The target is the ribosomal protein eL8/eL30/eS12/Gadd45 domain-containing protein of Halolactibacillus alkaliphilus.

Target sequence: MSNEQKILNLVGLATRARCAVFGEDQILKTIRNKEAKLVLLASDIGANTGKTLTDKSIYYGIPCRTFVEEAQLSQAVGKSRRVAVAITDAGFAKKMLSLLD

Starting nanobody, numbered sequentially along the chain: QVQLQESGGGVVGPGGSLRLACAFSGRTFSTFDMAWFRQTPGEERDFVAAIFYGDSLTSYGDFVEGRFTITRDNAKNTVNLQMNFLKPEDTADYYCAAFDVTAPGGGYKYWGQGTQVTVSS

Computed backbone of the complex, before any changes:
């Protein structure tokens, strides 16, 4: 089992736990108010959106990582067109970071 | 086949404590993330707490506010939820859930039958 798949499973669990936020505008809000504890980007995220989320995460000191493609992220949460997610719970975020790093 | 059995529910006064237990059987417990959810009639299940495989990191729903503690014992294949300073709004059916972290495609999800917690004045 790859670490990418383990992280995808955790994103699914975080979503059910209401500890995951989707959508560029909503993710930006969680970054600005420091509710975001980790921002995950799909590897095929559009350049403008990816830069915006990366730059804001850096500015506010939020860990930001790229990992899987949009299709895999969307499948993990039972949705479509999900190119990014903010994890708003420290426990979920710490576990995901331990698998990323 | 994974099976989950909750126990420890009951009736308690406000400010009281209860300790829920979840017995896991049928597969290798140490490769599962474990969680508690709760449900009141007419509502969707709410996340209470999770404890992750391996390093035993934990996560809690916002309403917990430091009052509950989730633990796991991999030798006994059990997960516990210590609930302190209980409030009437904690009244719900509490469900144990298990998520196989090794399964491709998002893993299997297993649920127990629930144990009722009632906090009455």
């Amino acid at each position: 089992m790859s670490n990418e798949q383990k992280i995808l499973n955790l994103v699914g669990l975080a979503t059910r736990a209401r500890c995951a936020v989707f959508g560029e505008d909503q993710i930006l809000k969680t970054i600005r108010n420091k509710e975001a504890k980790l921002v995950l980007l799909a590897s095929d995220i559009g350049a403008n959106t990816g830069k915006t989320l990366t730059d804001k995460s850096i500015y506010y000191g939020i860990p930001c990582r790229t990992f899987v493609e949009e299709a895999q992220l969307s499948q993990a949460v039972g949705k479509s067109r999900r190119v990014a997610v903010a994890i708003t719970d420290a426990g979920f975020a710490k576990k995901m970071l331990s698998l990323l790093d | 086949q994974v099976q989950l059995q909750e126990s420890g529910g009951g009736v308690v006064g406000p400010g009281g404590s209860l300790r829920l237990a979840c017995a896991f059987s049928g597969r290798t417990f140490s490769t599962f993330d474990m969680a508690w959810f709760r449900q009141t009639p007419g509502e969707e299940r709410d996340f209470v707490a999770a404890i992750f495989y391996g390093d035993s990191l934990t996560s809690y729903g916002d309403f917990v506010e430091g009052r509950f503690t989730i633990t796991r014992d991999n030798a006994k294949n059990t997960v516990n939820l210590q609930m302190n300073f209980l409030k009437p709004e904690d009244t719900a059916d509490y469900y144990c859930a298990a998520f196989d972290v090794t399964a491709p495609g998002g893993g299997y999800k297993y649920w127990g039958q629930g144990t009722q917690v009632t906090v009455s004045s």

All structures here are computed models, and the binding outcomes are predicted from them rather than measured.

Round 1 introduces Phe52Ser/Asp55Gly/Lys109Arg into the binder. Predicted affinity worsens sharply, and the starting design remains the baseline. In CDR2, Phe52 rests against target Leu10, Gly91, Phe92 and Lys95, while Asp55 forms a salt bridge with that lysine. The variant, which cannot be placed reliably, gives up both the ring and the acid. In CDR3, it still holds a positive charge at 109, near target Arg16.

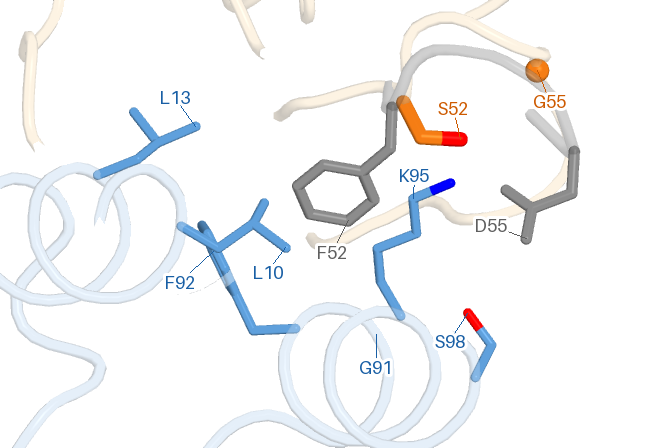
Phe52Ser/Asp55Gly overlaid on the baseline pose near target Leu10, Phe92 and Lys95, with old side chains gray, new ones orange and target residues blue. Each close-up shows one of several predicted models, with close polar atoms joined by dashes; the discussion ignores those that don't recur across predictions.

In round 2, binding after Phe52Trp/Tyr53Gln/Val101His is predicted to fall steeply. Binder Tyr53 lies along target Lys95 and shares a backbone hydrogen bond with it, as CDR3 Val101 does with target Asn9. No dependable pose emerges, so the effects of reshaping the two aromatic positions and replacing the valine cannot be separated.

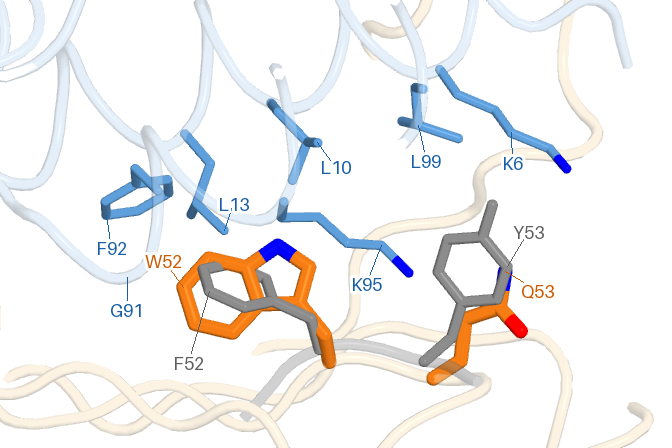
Phe52Trp/Tyr53Gln beside target Leu10, Phe92 and Lys95.

With Phe52Leu/Tyr53Trp/Phe99Pro in round 3, the binder's modeled hold loosens greatly, and its position becomes uncertain. CDR3 Phe99 normally covers target Leu13. Proline removes that ring and constrains the backbone, while leucine at 52 offers less nonpolar surface. Either could contribute.

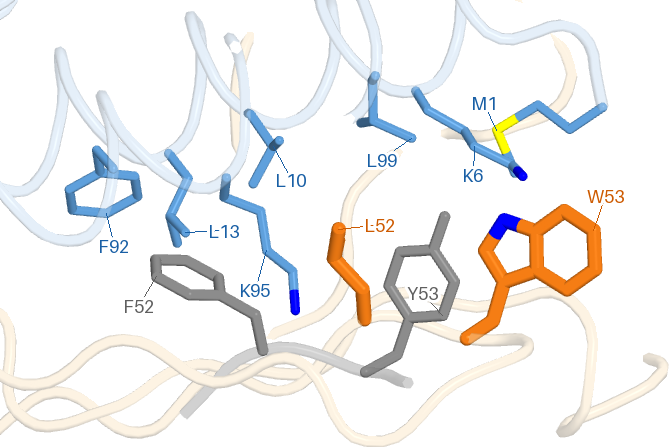
Phe52Leu/Tyr53Trp beside target Leu10, Phe92, Lys95 and Leu99.

Round 4, Phe99Met/Ala103Leu/Gly105Ala, is likely a major setback. In the baseline's CDR3, Ala103 grazes target Met1, Gln5 and Asn9, and Gly105 brushes Gln5. Added bulk may distort this loop, or methionine may fit Leu13 poorly, but the model yields no reliable complex to check.

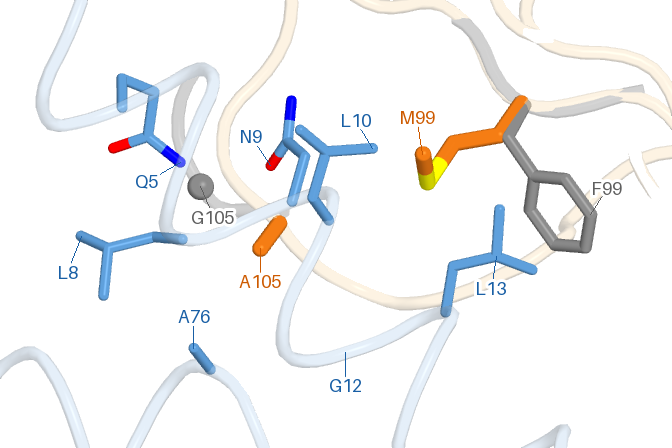
Gly105Ala/Phe99Met overlaid on the baseline pose near target Gln5, Asn9 and Leu13.

In round 5, the complex bearing Phe52Ser/Tyr53Trp/Phe99Lys is predicted to be much looser than the baseline, and its geometry is unresolved. Serine is too small to cover the target patch under Phe52. Lysine puts a charge by target Leu13, on a helix that also carries the positive Arg16.

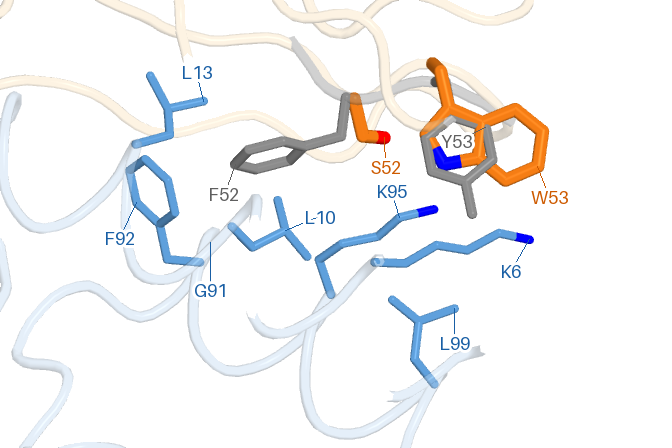
Phe52Ser/Tyr53Trp overlaid on the baseline pose near target Leu10, Phe92 and Lys95.

The Asp33Tyr/Gly105Leu/Gly106Ser variant of round 6 is expected to bind far less avidly than the baseline. CDR1 Asp33 only skims target Leu10 and Leu13, whereas Gly106 makes a backbone hydrogen bond with target Asn9. With no settled pose, crowding by tyrosine and lost glycine flexibility both remain possible causes.

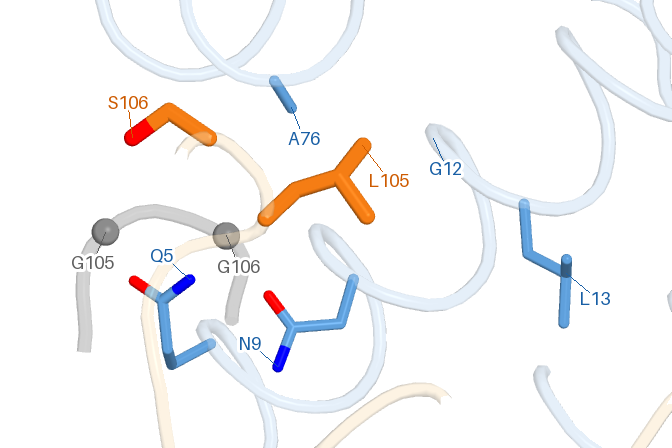
Gly105Leu/Gly106Ser overlaid on the baseline pose near target Gln5, Asn9 and Leu13.

Round 7 tests Tyr53Asn alone. Predicted affinity worsens, and the binder's placement becomes unreliable. Asparagine is short and polar, which suggests that the broad ring lying along target Lys95 matters at this position.

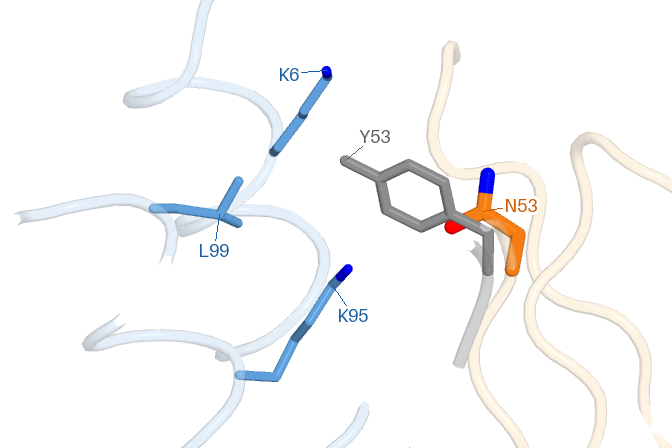
Tyr53Asn beside target Lys6, Lys95 and Leu99.

In round 8, binding after Phe52Leu/Ser59Asn/Phe99Leu is predicted to drop markedly, with no clear docking arrangement. Binder Ser59, in CDR2, hydrogen-bonds to target Asp89 and sits against Phe92. Asparagine may be too large there, though two aromatic contacts are altered at the same time.

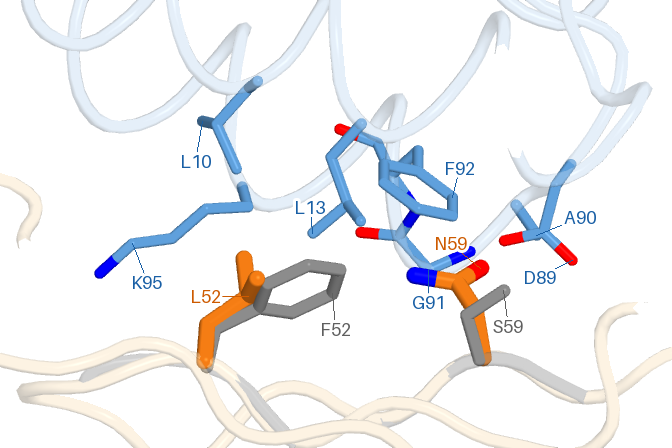
Phe52Leu/Ser59Asn overlaid on the baseline pose near target Leu10, Asp89 and Phe92.

With Leu57Ile in round 9, the modeled hold tightens, and this variant becomes the baseline. CDR2 Leu57 lies against target Lys94 and Lys95. Isoleucine keeps those contacts and adds Gly91, perhaps because branching nearer the backbone suits the shallow surface at a glycine. Elsewhere, framework Glu44 gains a salt bridge with target Arg18.

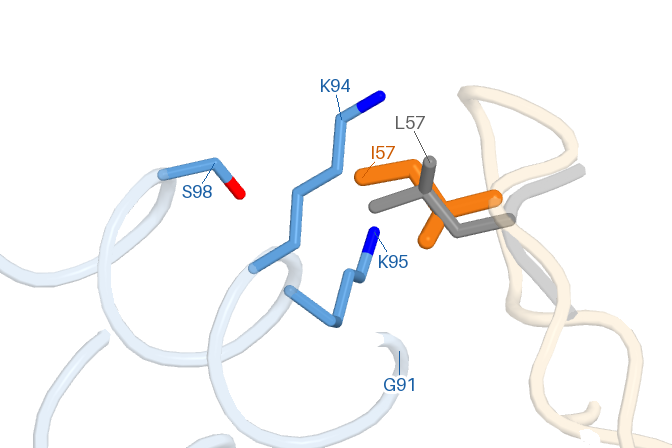
Leu57Ile beside target Gly91, Lys94 and Lys95.

Round 10, Phe52Trp alone, is likely a severe setback and leaves no trustworthy pose. Tryptophan is still aromatic, so the space among target Leu10, Gly91, Phe92 and Lys95 appears to select for size and shape. A close fit to phenylalanine would also be consistent with the earlier losses involving serine and leucine.

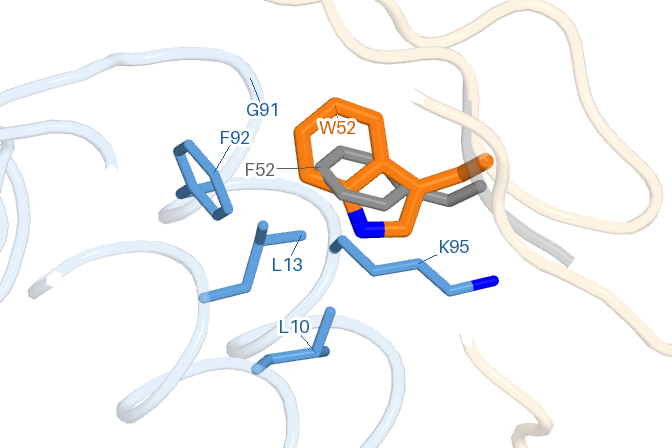
Phe52Trp beside target Leu10, Gly91, Phe92 and Lys95.

In round 11, the complex bearing Asp55Leu/Asp100Leu/Gly105Gln is expected to be far looser than the baseline and is not modeled with confidence. Leucine cannot replace the salt bridge from Asp55 to target Lys95. In CDR3, Asp100 only lightly contacts target Asn9, and Gly105 both Gln5 and Asn9, so any harm there may involve loop shape.

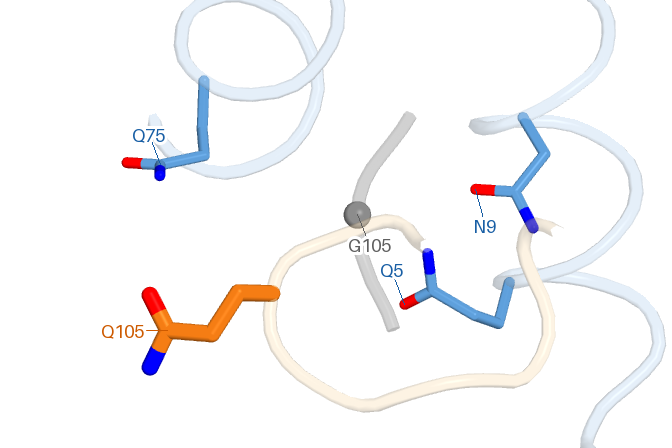
Gly105Gln overlaid on the baseline pose near target Gln5, Asn9 and Gln75.

The Ile57Met/Phe99Val/Val101Met variant of round 12 is predicted to bind much less avidly. Methionine lacks the branch of Ile57 near target Gly91, and valine shortens the reach toward Leu13. Val101 makes only glancing contact with target Met1, Lys6 and Asn9 in this baseline. The new pose is too uncertain to apportion the loss.

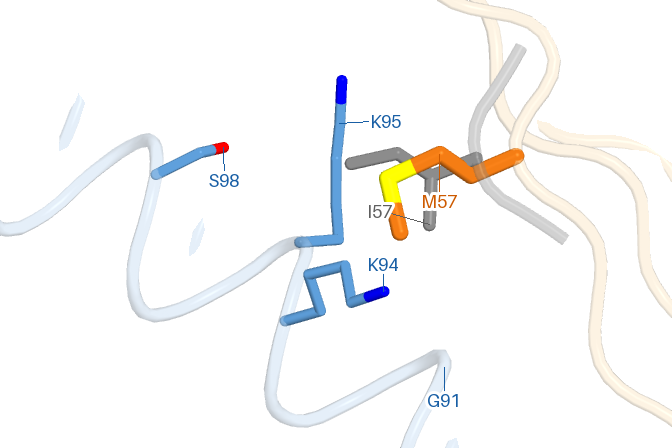
Ile57Met beside target Gly91, Lys94 and Lys95.

Round 13 introduces Phe52Asn/Ser59Gly/Val101Tyr. Predicted affinity worsens substantially, and no convincing complex forms in the model. Asparagine brings a polar amide to the largely nonpolar site of Phe52, glycine removes the hydroxyl that bonds to target Asp89, and tyrosine adds bulk near target Asn9.

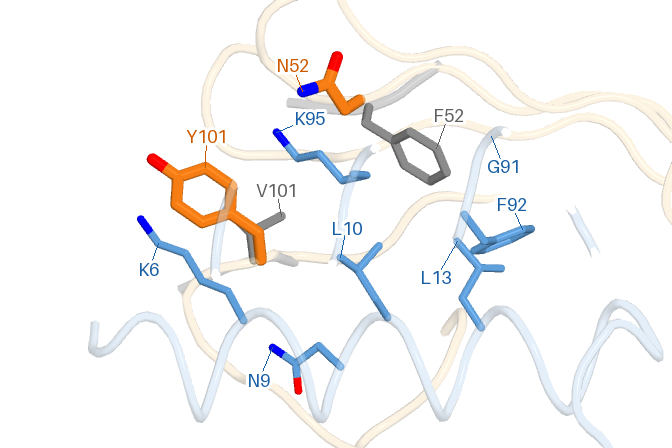
Phe52Asn/Val101Tyr overlaid on the baseline pose near target Asn9, Leu10 and Phe92.

In round 14, binding after Tyr53Trp/Pro104Thr/Tyr108Leu is predicted to improve, and all three mutations enter the baseline. Tyr53 had retained only its backbone hydrogen bond with target Lys95. Tryptophan keeps that bond and spreads across target Lys6, Lys95 and Leu99, where its large ring can meet nonpolar carbons. In CDR3, Thr104 remains peripheral, and neither residue at 108 makes lasting contact. Trp53 is a plausible contributor but is not isolated. Its earlier appearances, in rounds 3 and 5, coincided with the loss of Phe52.

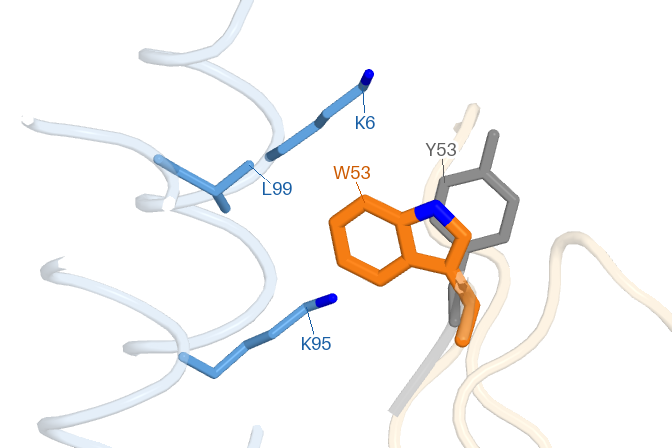
Tyr53Trp beside target Lys6, Lys95 and Leu99.

With the reversion Ile57Leu in round 15, the modeled hold loosens considerably, so isoleucine stays. Leucine still meets target Lys94 and Lys95 but loses Gly91. This mirrors round 9 and supports a preference for isoleucine's shape, although the contact change hardly accounts for so large a drop.

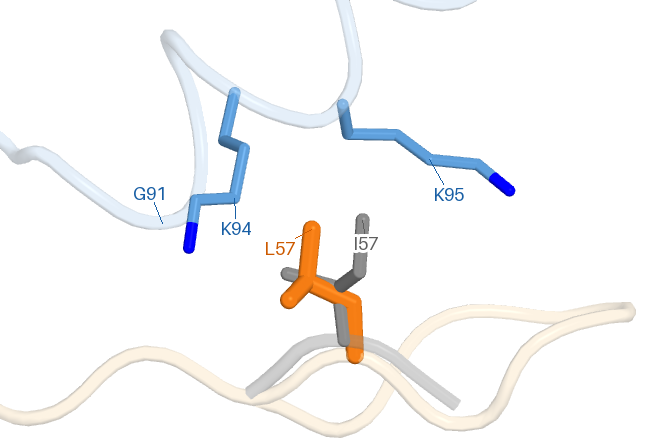
Ile57Leu beside target Gly91, Lys94 and Lys95.

Round 16, Phe52Ile/Ser59Thr/Gly106Pro, is likely a large setback, with the binding mode undetermined. Isoleucine lacks the flat ring at 52. Threonine keeps a hydroxyl for target Asp89 but adds a methyl near Phe92, and proline stiffens CDR3 where it skirts target Gln5 and Asn9.

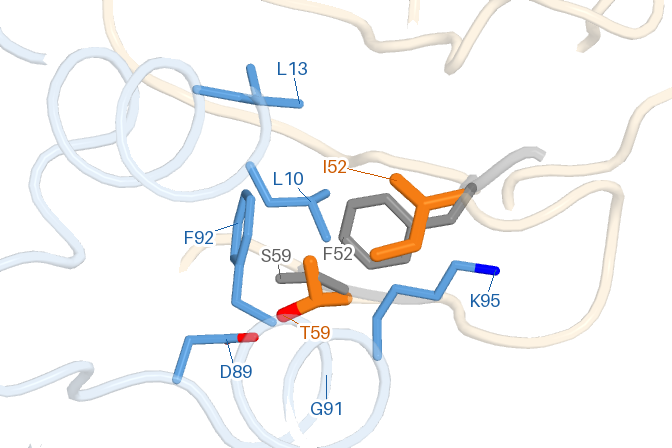
Phe52Ile/Ser59Thr overlaid on the baseline pose near target Leu10, Asp89 and Phe92.

In round 17, the complex bearing Phe52Leu/Ala103Thr/Gly106Arg is computed to be much looser than the baseline and has no well-defined pose. Ala103 now shares a backbone hydrogen bond with target Asn9, which larger residues at 103 and 106 could disturb. Phe52 is also lost again.

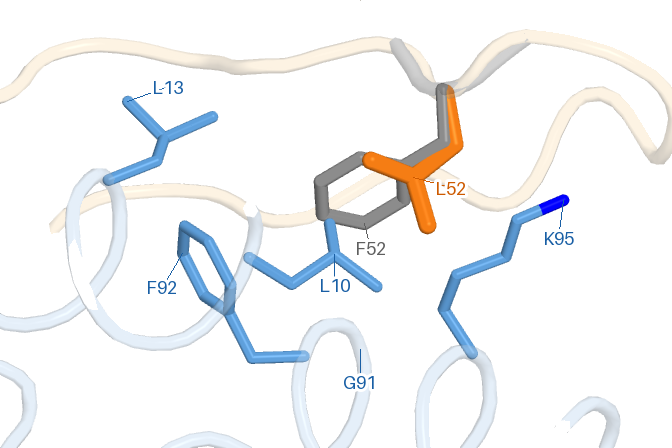
Phe52Leu overlaid on the baseline pose near target Leu10, Phe92 and Lys95.

The Thr31Asn/Phe99His/Lys109Asp variant of round 18 is predicted to bind more avidly, and it becomes the baseline. Asp109 replaces a like-charge pairing with a salt bridge to target Arg16. Phe99 had touched target Leu13 and Arg16. Histidine keeps a ring against Leu13, gives up Arg16, and meets Asn9, hydrogen-bonding to its backbone. CDR1 position 31 stays clear of the target. Framework Phe37 shifts from target Arg16 to Ala17, binder Arg45 gains a backbone hydrogen bond with Arg18, and Ser59 gains contact with Gly91. Both Asp109 and His99 offer plausible explanations, but neither is tested alone.

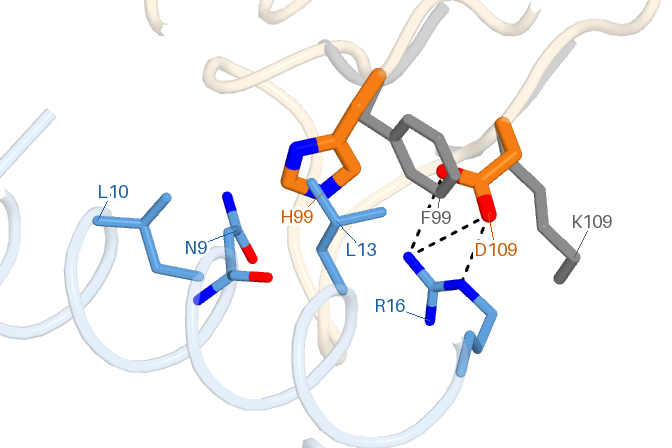
Phe99His/Lys109Asp beside target Asn9, Leu13 and Arg16.

This design is the best overall, carrying Thr31Asn/Tyr53Trp/Leu57Ile/Phe99His/Pro104Thr/Tyr108Leu/Lys109Asp. It has a confidently modeled interface and is predicted to bind far better than the starting nanobody.

Final sequence: QVQLQESGGGVVGPGGSLRLACAFSGRTFSNFDMAWFRQTPGEERDFVAAIFWGDSITSYGDFVEGRFTITRDNAKNTVNLQMNFLKPEDTADYYCAAHDVTATGGGLDYWGQGTQVTVSS

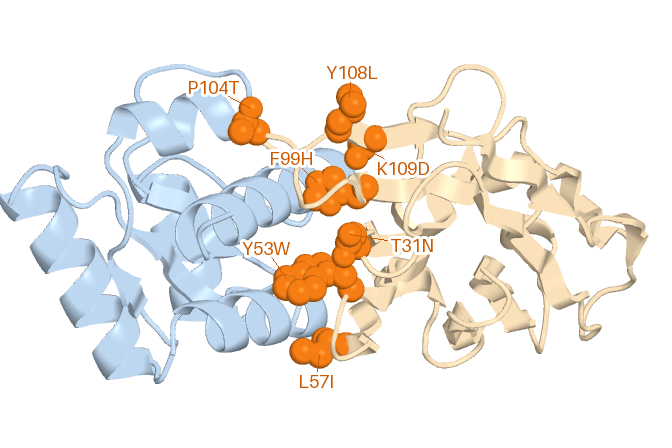
The whole final complex, with the target pale blue, the binder pale orange and side chains that differ from the start as orange spheres.

The predictions favor a CDR2 closely fitted to the target surface around Gly91, Phe92 and Lys95. This means phenylalanine at 52, a large aromatic at 53 and isoleucine at 57, alongside Asp55 for target Lys95 and the small hydroxyl of Ser59 for target Asp89. In CDR3, they favor a ring at 99 over target Leu13, with histidine adding a hydrogen bond, and an acid at 109 facing target Arg16. Binder Val101, Ala103, Gly106 and Gly107 complete the loop's grip through backbone hydrogen bonds with target Asn9. The framework contributes Phe37 and Phe47 against target Ala17, and the acids Glu44 and Asp46 against Arg18.

The clearest changes to avoid are tryptophan at 52, asparagine at 53 and leucine at 57, each predicted to be unfavorable on its own. Every other replacement of Phe52 also fares poorly, as do nonaromatic residues at 99, substitutions at 55 and 59, and added bulk at 101, 103, 105 or 106, although that evidence comes only from combined mutations.